# Side-chain changes in a minibinder against a YbjN domain-containing protein

The site on this YbjN domain-containing protein from Pseudonocardiaceae poses a mixed chemical problem. Its helices, strand edge and loops carry many acidic side chains alongside nonpolar ones, so a binder must cover hydrophobic surface while accommodating the charges around it.

Target sequence: MAAWADLVRFVDREYDVTRRGADEVRVRIHYSGEDVDDDERTQIAVVAREQVDGQEWVQIATPFARVGEVDVRQVLASVGATTVVGGVVIMGDYLVLRHSLPLRNLDLNEFVEPLELVAGSAELLEEQFTGGDYY

Starting sequence of the 88-residue minibinder: MIRVYLRLPLGKKYSPALIAAFERELEEVVRILREKFGDKKDEYGIPYIYGKARLEVGVPVFTVVVRTEEVRKEAARLLREMKEKLLQ

The two are predicted to dock like this:
Amino acid sequence: MAAWADLVRFVDREYDVTRRGADEVRVRIHYSGEDVDDDERTQIAVVAREQVDGQEWVQIATPFARVGEVDVRQVLASVGATTVVGGVVIMGDYLVLRHSLPLRNLDLNEFVEPLELVAGSAELLEEQFTGGDYY
Amino acid sequence: MIRVYLRLPLGKKYSPALIAAFERELEEVVRILREKFGDKKDEYGIPYIYGKARLEVGVPVFTVVVRTEEVRKEAARLLREMKEKLLQ
């Protein structure tokens, strides 16, 4: 595959899409713990089409905290101490876990695995550093 | 999809043997769920019920991905039993 339209069609089918634009799709990913009485948690992931070096790329971006609400150095240290797909960036007032993939010859598991890992990691970081479910 | 997860406690080191035991039990959880609720796949070949073990920010996380609330509840119960079996 590798057409953006094909990826969007897959995402529409398999995920809870909350917003759709010409170059982006926003998904809400639902997480439930082993205690059935606890409320589910959710994480927003933005899947965006980007042009890099003459080729289309897909960027996965997941906000997990506001910059002013957490110890940014401690967040960076936590992420840097582990093997994590993606990196932490500041976008406006938000800390965002972000990862990009070339779209050319991208198969579904090459997209799904990074999406799930980035979203799961961001959800954990949000819970760990903010205690909330804002994003 | 609904992701039902078990995160191991923070701030503790887990031996490779214990992690392998969790991975084996996760496979058993998936097997039990598939036996009880069916072993279907969607149009992309993705199973309706599957498991994944990951390190998320250094934390071992064991996840079962399911499609319905009924399966979610059973998955949560099985993951809690797995936790109790291996950590207590």
């Amino acid at each position: 595959m590798a057409a953006w339209a094909d990826l969007v069609r897959f995402v529409d089918r398999e995920y809870d899409v909350t917003r759709r634009g010409a170059d982006e799709v926003r998904v809400r990913i639902h997480y439930s713990g082993e205690d059935v009485d606890d409320d589910e948690r959710t994480q927003i992931a933005v899947v965006a089409r980007e042009q890099v070096d003459g080729q289309e790329w897909v960027q996965i971006a997941t906000p997990f905290a506001r910059v002013g609400e957490v110890d940014v150095r401690q967040v960076l240290a936590s992420v840097g101490a582990t093997t994590v797909v993606g990196g932490v960036v500041i976008m406006g007032d938000y800390l965002v876990l972000r990862h990009s993939l070339p779209l050319r010859n991208l198969d579904l598991n090459e997209f799904v695995e990074p999406l799930e890992l980035v979203a799961g990691s961001a959800e954990l970081l949000e819970e760990q550093f903010t205690g909330g479910d804002y994003y | 999809m609904i992701r039902v997860y078990l995160r191991l406690p923070l701030g503790k080191k887990y031996s490779p043997a214990l992690i392998a035991a969790f991975e084996r039990e996760l496979e058993e959880v998936v097997r039990i769920l598939r036996e009880k609720f069916g072993d279907k796949k969607d149009e992309y070949g993705i199973p309706y019920i599957y498991g994944k073990a990951r390190l998320e920010v250094g934390v071992p996380v064991f996840t079962v991905v399911v499609r319905t609330e009924e399966v979610r509840k059973e998955a949560a119960r099985l993951l809690r039993e797995m936790k109790e079996k291996l950590l207590q």

All structures and outcomes here are computed predictions, untested by experiment. Each variant is made from, and compared with, the best design so far, called the parent sequence.

## 1. E43D

E43D pushes predicted binding upward. This binder loop residue forms a salt bridge with target R13 as either glutamate or aspartate. The contacts do not explain the gain, although the shorter side chain may give up less freedom in forming the pair. The change is carried forward.

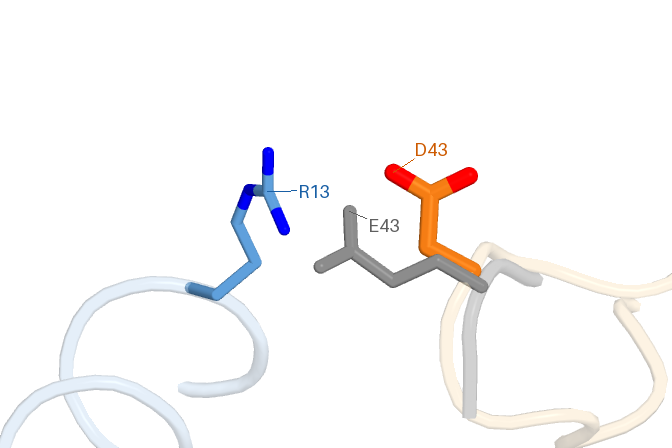
E43D beside target R13, with the old side chain in gray, the new one in orange and target residues in blue. Throughout, dashed lines are the polar contacts of just the one model drawn; the text goes by what most predictions agree on, which may be fewer bonds.

## 2. I46P

Against the parent sequence, I46P is predicted to bind worse. Isoleucine in this binder loop rests against target F10, whereas proline lies against E14. Binder D43 also loses its salt bridge to target R13, binder Y44 its contact with F10, and binder R72 its hydrogen bond to target S32. Proline's constrained backbone probably reshapes the loop, and I46 stays.

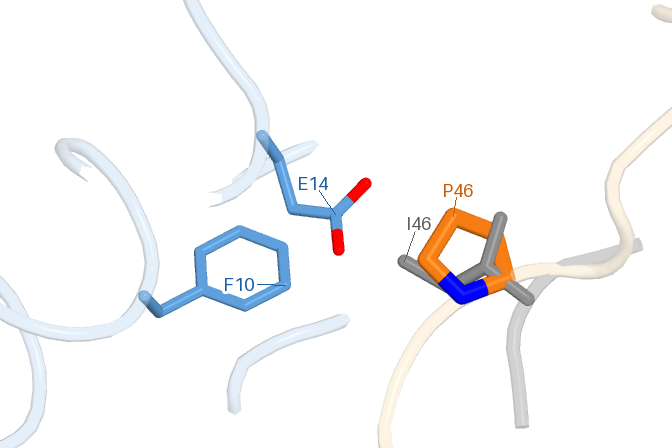
I46P with target F10 and E14.

## 3. Y44N

The Y44N variant's predicted grip on the target is far looser than before. In the parent sequence, this loop tyrosine lies across target F10, R13, E14 and L108. The variant cannot be placed reliably on the target, so its contacts are unknown. A small polar amide presumably cannot replace the ring's broad surface, and Y44 is retained.

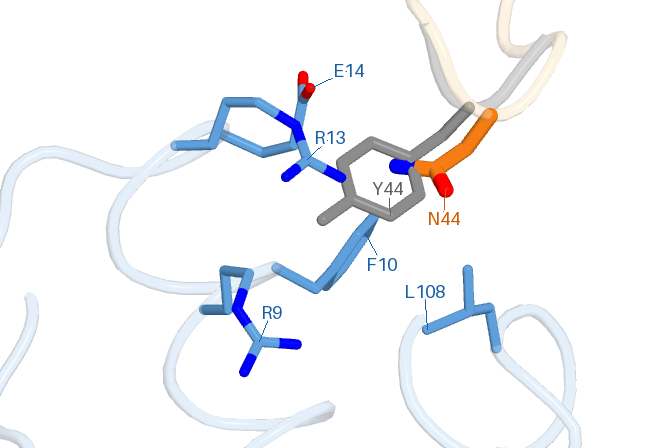
Y44N with target R9, F10, R13, E14 and L108.

## 4. D42S

For D42S, computed binding is far stronger than that of the parent sequence. Aspartate in the binder loop places a negative charge near target E14, whereas serine hydrogen-bonds to that glutamate. Binder M1 also gains contact with target Y15, and binder I46 with E14. Exchanging repulsion for a hydrogen bond is the likely cause, and S42 joins the parent sequence.

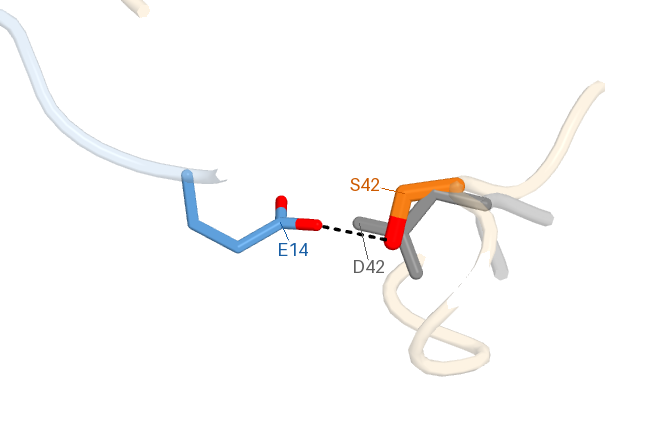
D42S with target E14.

## 5. I2Y

Swapping in I2Y is expected to give a much weaker binder. On the binder's first strand, isoleucine only grazes target H30 and S32, and tyrosine makes similarly slight contact with H30 and E40. Binder R72 stops packing against S32, while binder R3, Y50 and R54 gain contacts with target E116. These shifts do not account for so large a loss. I2 stays.

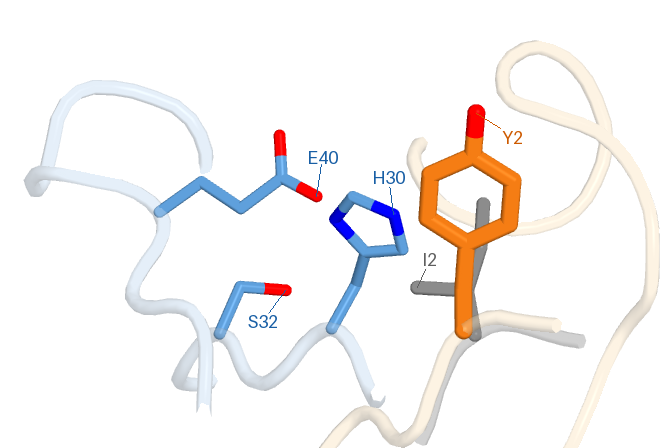
I2Y with target H30, S32 and E40.

## 6. Y5S

Y5S drives predicted binding sharply downward. Tyrosine on the binder's first strand covers target Y31, S32 and G33, and its backbone hydrogen-bonds to those of S32 and E34. Serine keeps only the backbone bond to S32, and is probably too small to support the pairing through side-chain contact. A new contact between binder K73 and target V36 does not compensate, and the change is dropped.

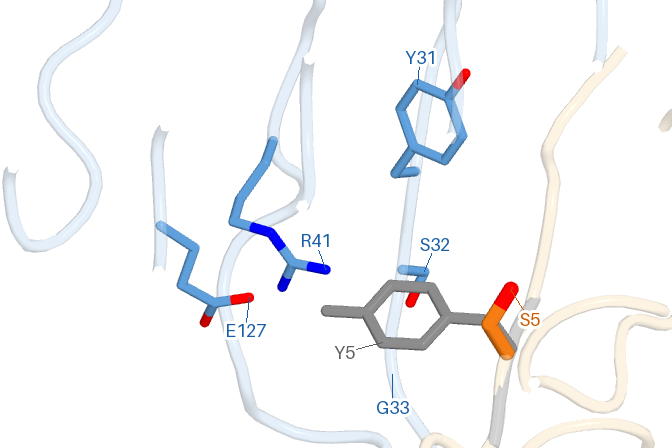
Y5S with target Y31, S32, G33, R41 and E127.

## 7. R7K

Relative to the parent sequence, R7K is modelled as a worse binder. Arginine on the first strand forms salt bridges with target E123 and E127 and touches L124. Lysine keeps E127 and L124 but loses E123, suggesting that arginine's broader charged group spans the acids better. Binder V57 and V59 also lose contact with L124, and binder M1 with target Y15, although new bonds form to target E116. R7 is retained.

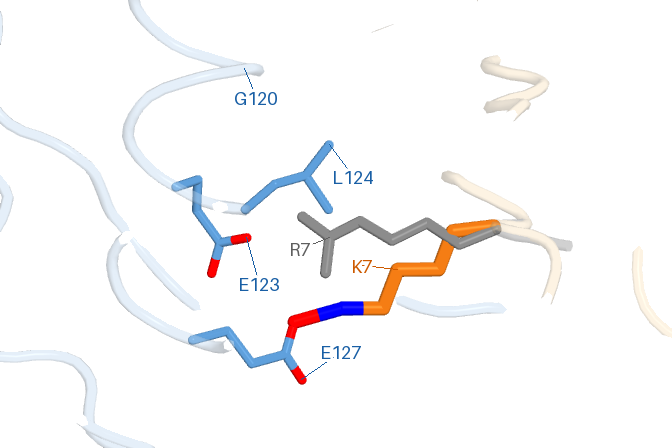
R7K with target G120, E123, L124 and E127.

## 8. R72Q

The R72Q variant's computed hold on the target is looser than before. From the binder's second helix, arginine rests against target S32 and hydrogen-bonds to both S32 and the backbone of V36. Glutamine preserves only the S32 hydrogen bond, plausibly because it lacks the reach to engage the target loop. The parent sequence keeps R72.

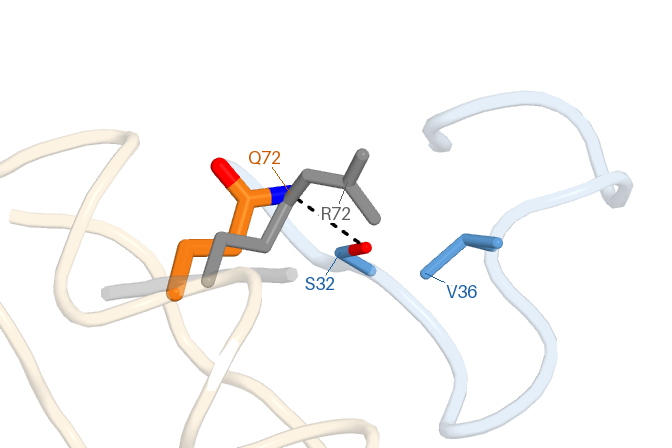
R72Q with target S32 and V36.

## 9. R7V and R80H

With R7V and R80H together, predicted binding is far weaker than that of the parent sequence. Binder V7 loses the salt bridges to target E123 and E127 and scarcely reaches L124. On the second helix, binder H80 hydrogen-bonds to target E34, against which arginine had packed. Binder Y5, E56 and V59 lose contact with target G33, G120 and L124, respectively. The missing salt bridges are a plausible cause, but neither change is isolated, and neither is kept.

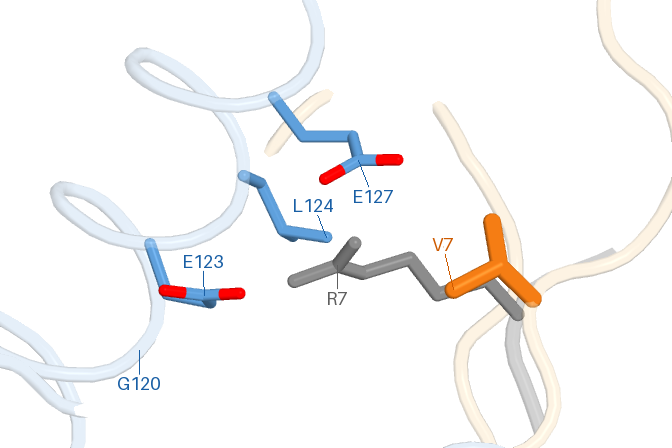
R7V with target G120, E123, L124 and E127.

## 10. Y5Q and E56L

Introducing Y5Q and E56L is predicted to make a stronger binder. Binder Q5 makes fewer contacts than tyrosine but keeps the backbone bond to target S32 and, unlike serine, still lies against Y31. On the second strand, binder L56 retains glutamate's contact with target G120 and adds L124. Meanwhile, binder V57 loses L124 and binder R72 loses S32.

Leucine plausibly suits this nonpolar stretch of helix better than a carboxylate does, although the gain cannot be assigned to either change alone. Both are carried forward.

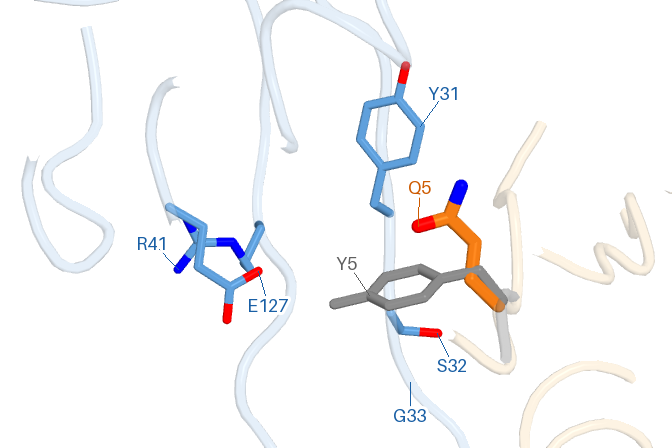
Y5Q with target Y31, S32, G33, R41 and E127.

## 11. L56W

L56W sends modelled binding steeply downward. Tryptophan keeps leucine's contacts with target G120 and L124 and also reaches Y31, so lost contact does not explain the result. The rigid ring may be too bulky for the space between the binder strand and the target helix. L56 stays.

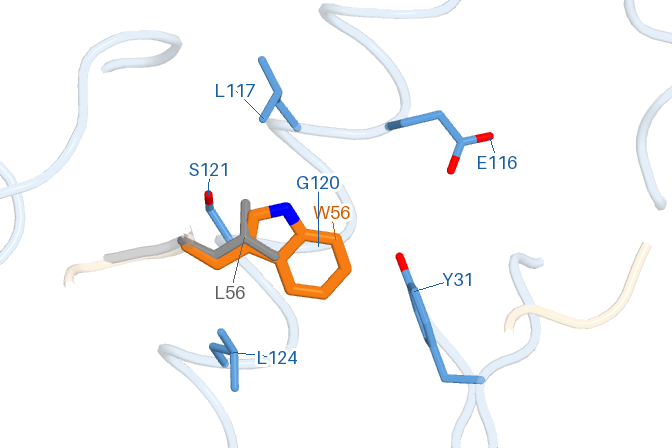
L56W with target Y31, G120, L124 and neighboring residues.

## 12. R3Y and R54Y

Against the parent sequence, R3Y with R54Y is predicted to be about equivalent. On the first strand, binder Y3 keeps the packing against target I29 and Y31 and the backbone bonds to H30 and S32, while a hydrogen bond and packing replace the salt bridge to E116. On the second strand, binder Y54 gives up a salt bridge to target E113, stays against L117 and also engages E116.

Binder Q5 and Y50 gain hydrogen bonds to target R41 and E116, respectively. The new contacts appear to balance the lost charge pairs, and neither change is adopted.

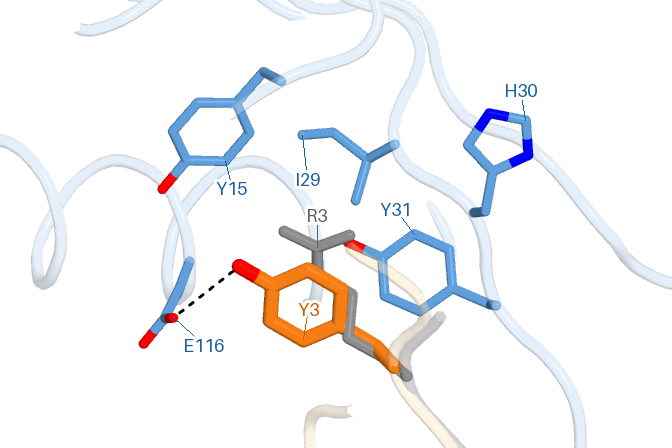
R3Y, from the paired variant, with target Y15, I29, H30, Y31 and E116.

## 13. R3Y

With R3Y alone, the predicted grip is essentially no tighter or looser than before. Tyrosine again preserves the strand pairing and trades the salt bridge with target E116 for a hydrogen bond and packing. Binder Y50 gains a hydrogen bond to E116 and binder R54 a salt bridge, which may replace the lost one. R3 remains.

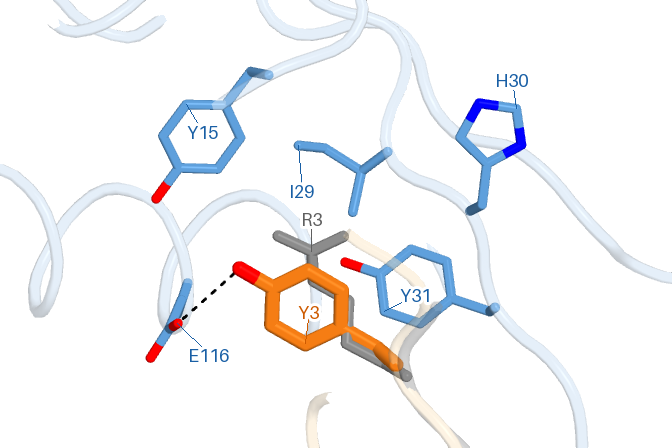
R3Y with target Y15, I29, H30, Y31 and E116.

## 14. Y44L

For Y44L, computed binding is weaker than that of the parent sequence. Leucine in the binder loop still meets target F10, R13 and E14 but no longer reaches L108. Together with the large loss for asparagine, this suggests that nonpolar surface helps here and that the ring's longer reach helps further. Y44 is kept.

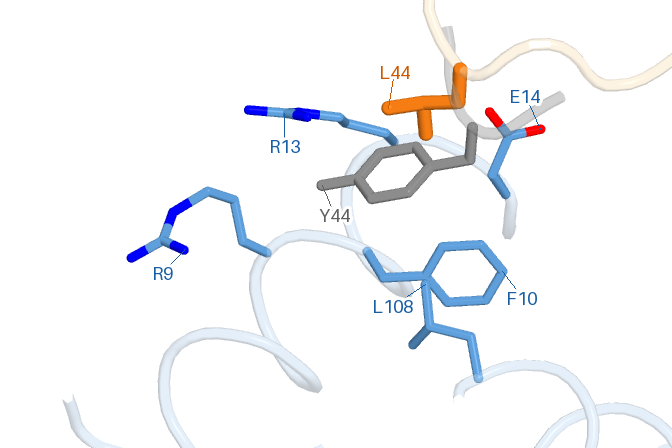
Y44L with target R9, F10, R13, E14 and L108.

## 15. L56V and R72K

Swapping in L56V and R72K is expected to leave a far weaker binder. Binder V56 keeps target L124 but touches S121 in place of G120. Binder K72 exchanges the hydrogen bond to the target V36 backbone for a salt bridge with target E40. Binder E69 now sits near that same acid, and binder A76 loses contact with V36. Poorer helix packing, a shifted loop contact and repulsion could each contribute. Both changes are dropped.

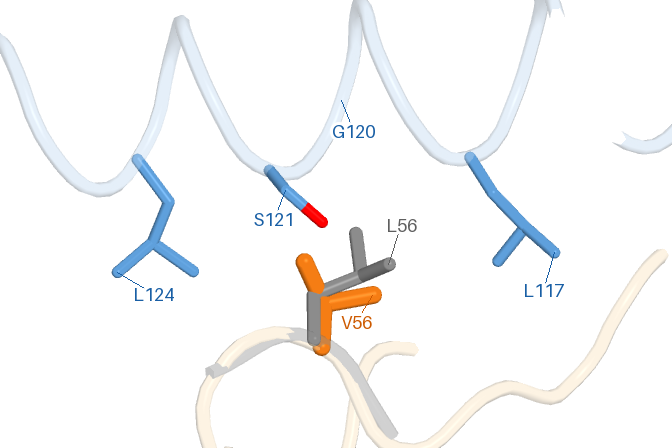
L56V with target L117, G120, S121 and L124.

## 16. L56M

L56M leaves predicted binding about where it is. Methionine touches target G120 and L124 just as leucine does, consistent with a site that accepts nonpolar side chains of medium size. The parent sequence keeps L56.

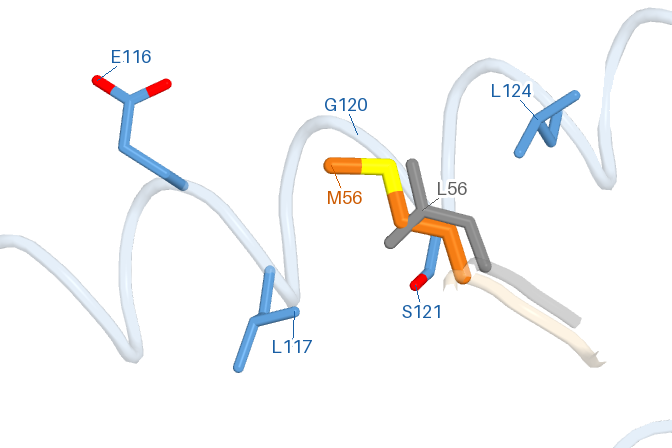
L56M with target G120, L124 and neighboring residues.

## 17. R80N

Compared with the parent sequence, R80N is modelled as roughly equivalent. Arginine on the binder's second helix lies against target E34 and forms a salt bridge with D35, whereas asparagine keeps only the E34 contact. That bridge seems to add little, perhaps because water competes for both charges. R80 stays.

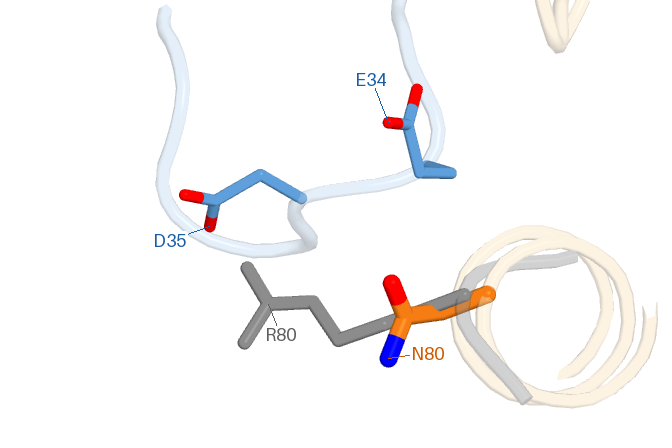
R80N with target E34 and D35.

## 18. K73R

The K73R variant's predicted hold is about as tight as before. Lysine and arginine on the binder's second helix both rest against target V36, suggesting that either long side chain supplies this contact. The change is not adopted.

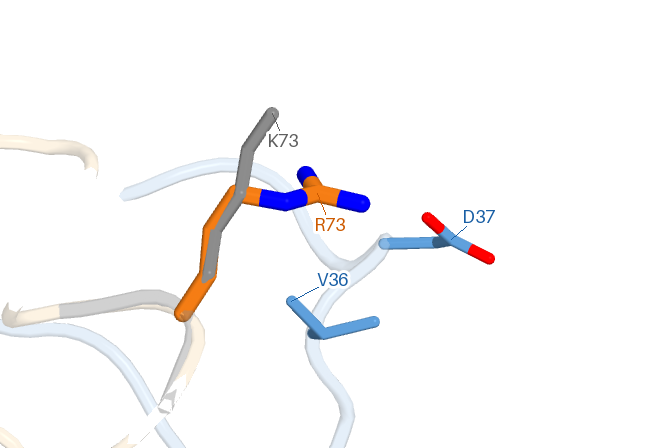
K73R with target V36 and D37.

## Final design and interface requirements

The best design carries Y5Q, D42S, E43D and E56L. It is predicted to bind far better than the starting sequence, and its interface is modelled with confidence.

Final sequence: MIRVQLRLPLGKKYSPALIAAFERELEEVVRILREKFGDKKSDYGIPYIYGKARLLVGVPVFTVVVRTEEVRKEAARLLREMKEKLLQ

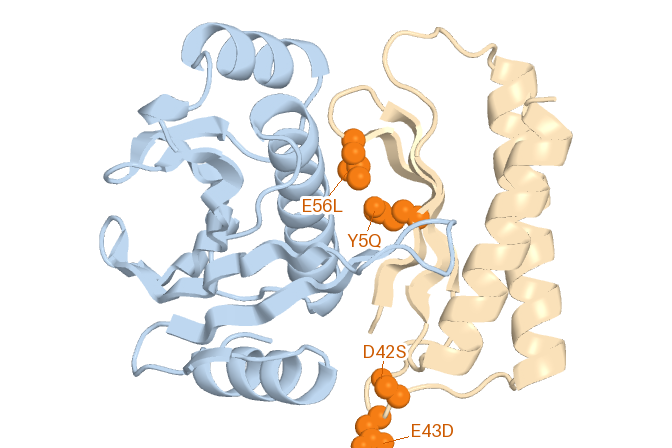
The whole final complex, with the target in pale blue, the binder in pale orange and side chains that differ from the start as orange spheres.

Around target F10, R13 and E14, the predictions favor a binder loop with a neutral hydrogen-bonding residue at 42, a short acid at 43, an aromatic ring at 44 and isoleucine at 46. Along the target strand from I29 to S32, they favor backbone pairing through binder positions 3 and 5, with side chains long enough to lie against target Y31. Arginine or tyrosine serves at 3, and tyrosine or glutamine at 5, the latter seen only alongside changes at 56.

Over target G120 and L124, the predictions favor leucine or methionine at binder position 56, with arginine at binder position 7 reaching the adjacent acids. Arginine is also preferred at binder position 72, where it bonds to the target loop backbone, while 73 and 80 tolerate the single changes tried.

In the binder, the predictions argue against an acid at 42, proline at 46, smaller side chains at 44, serine at 5, tyrosine at 2 and tryptophan at 56.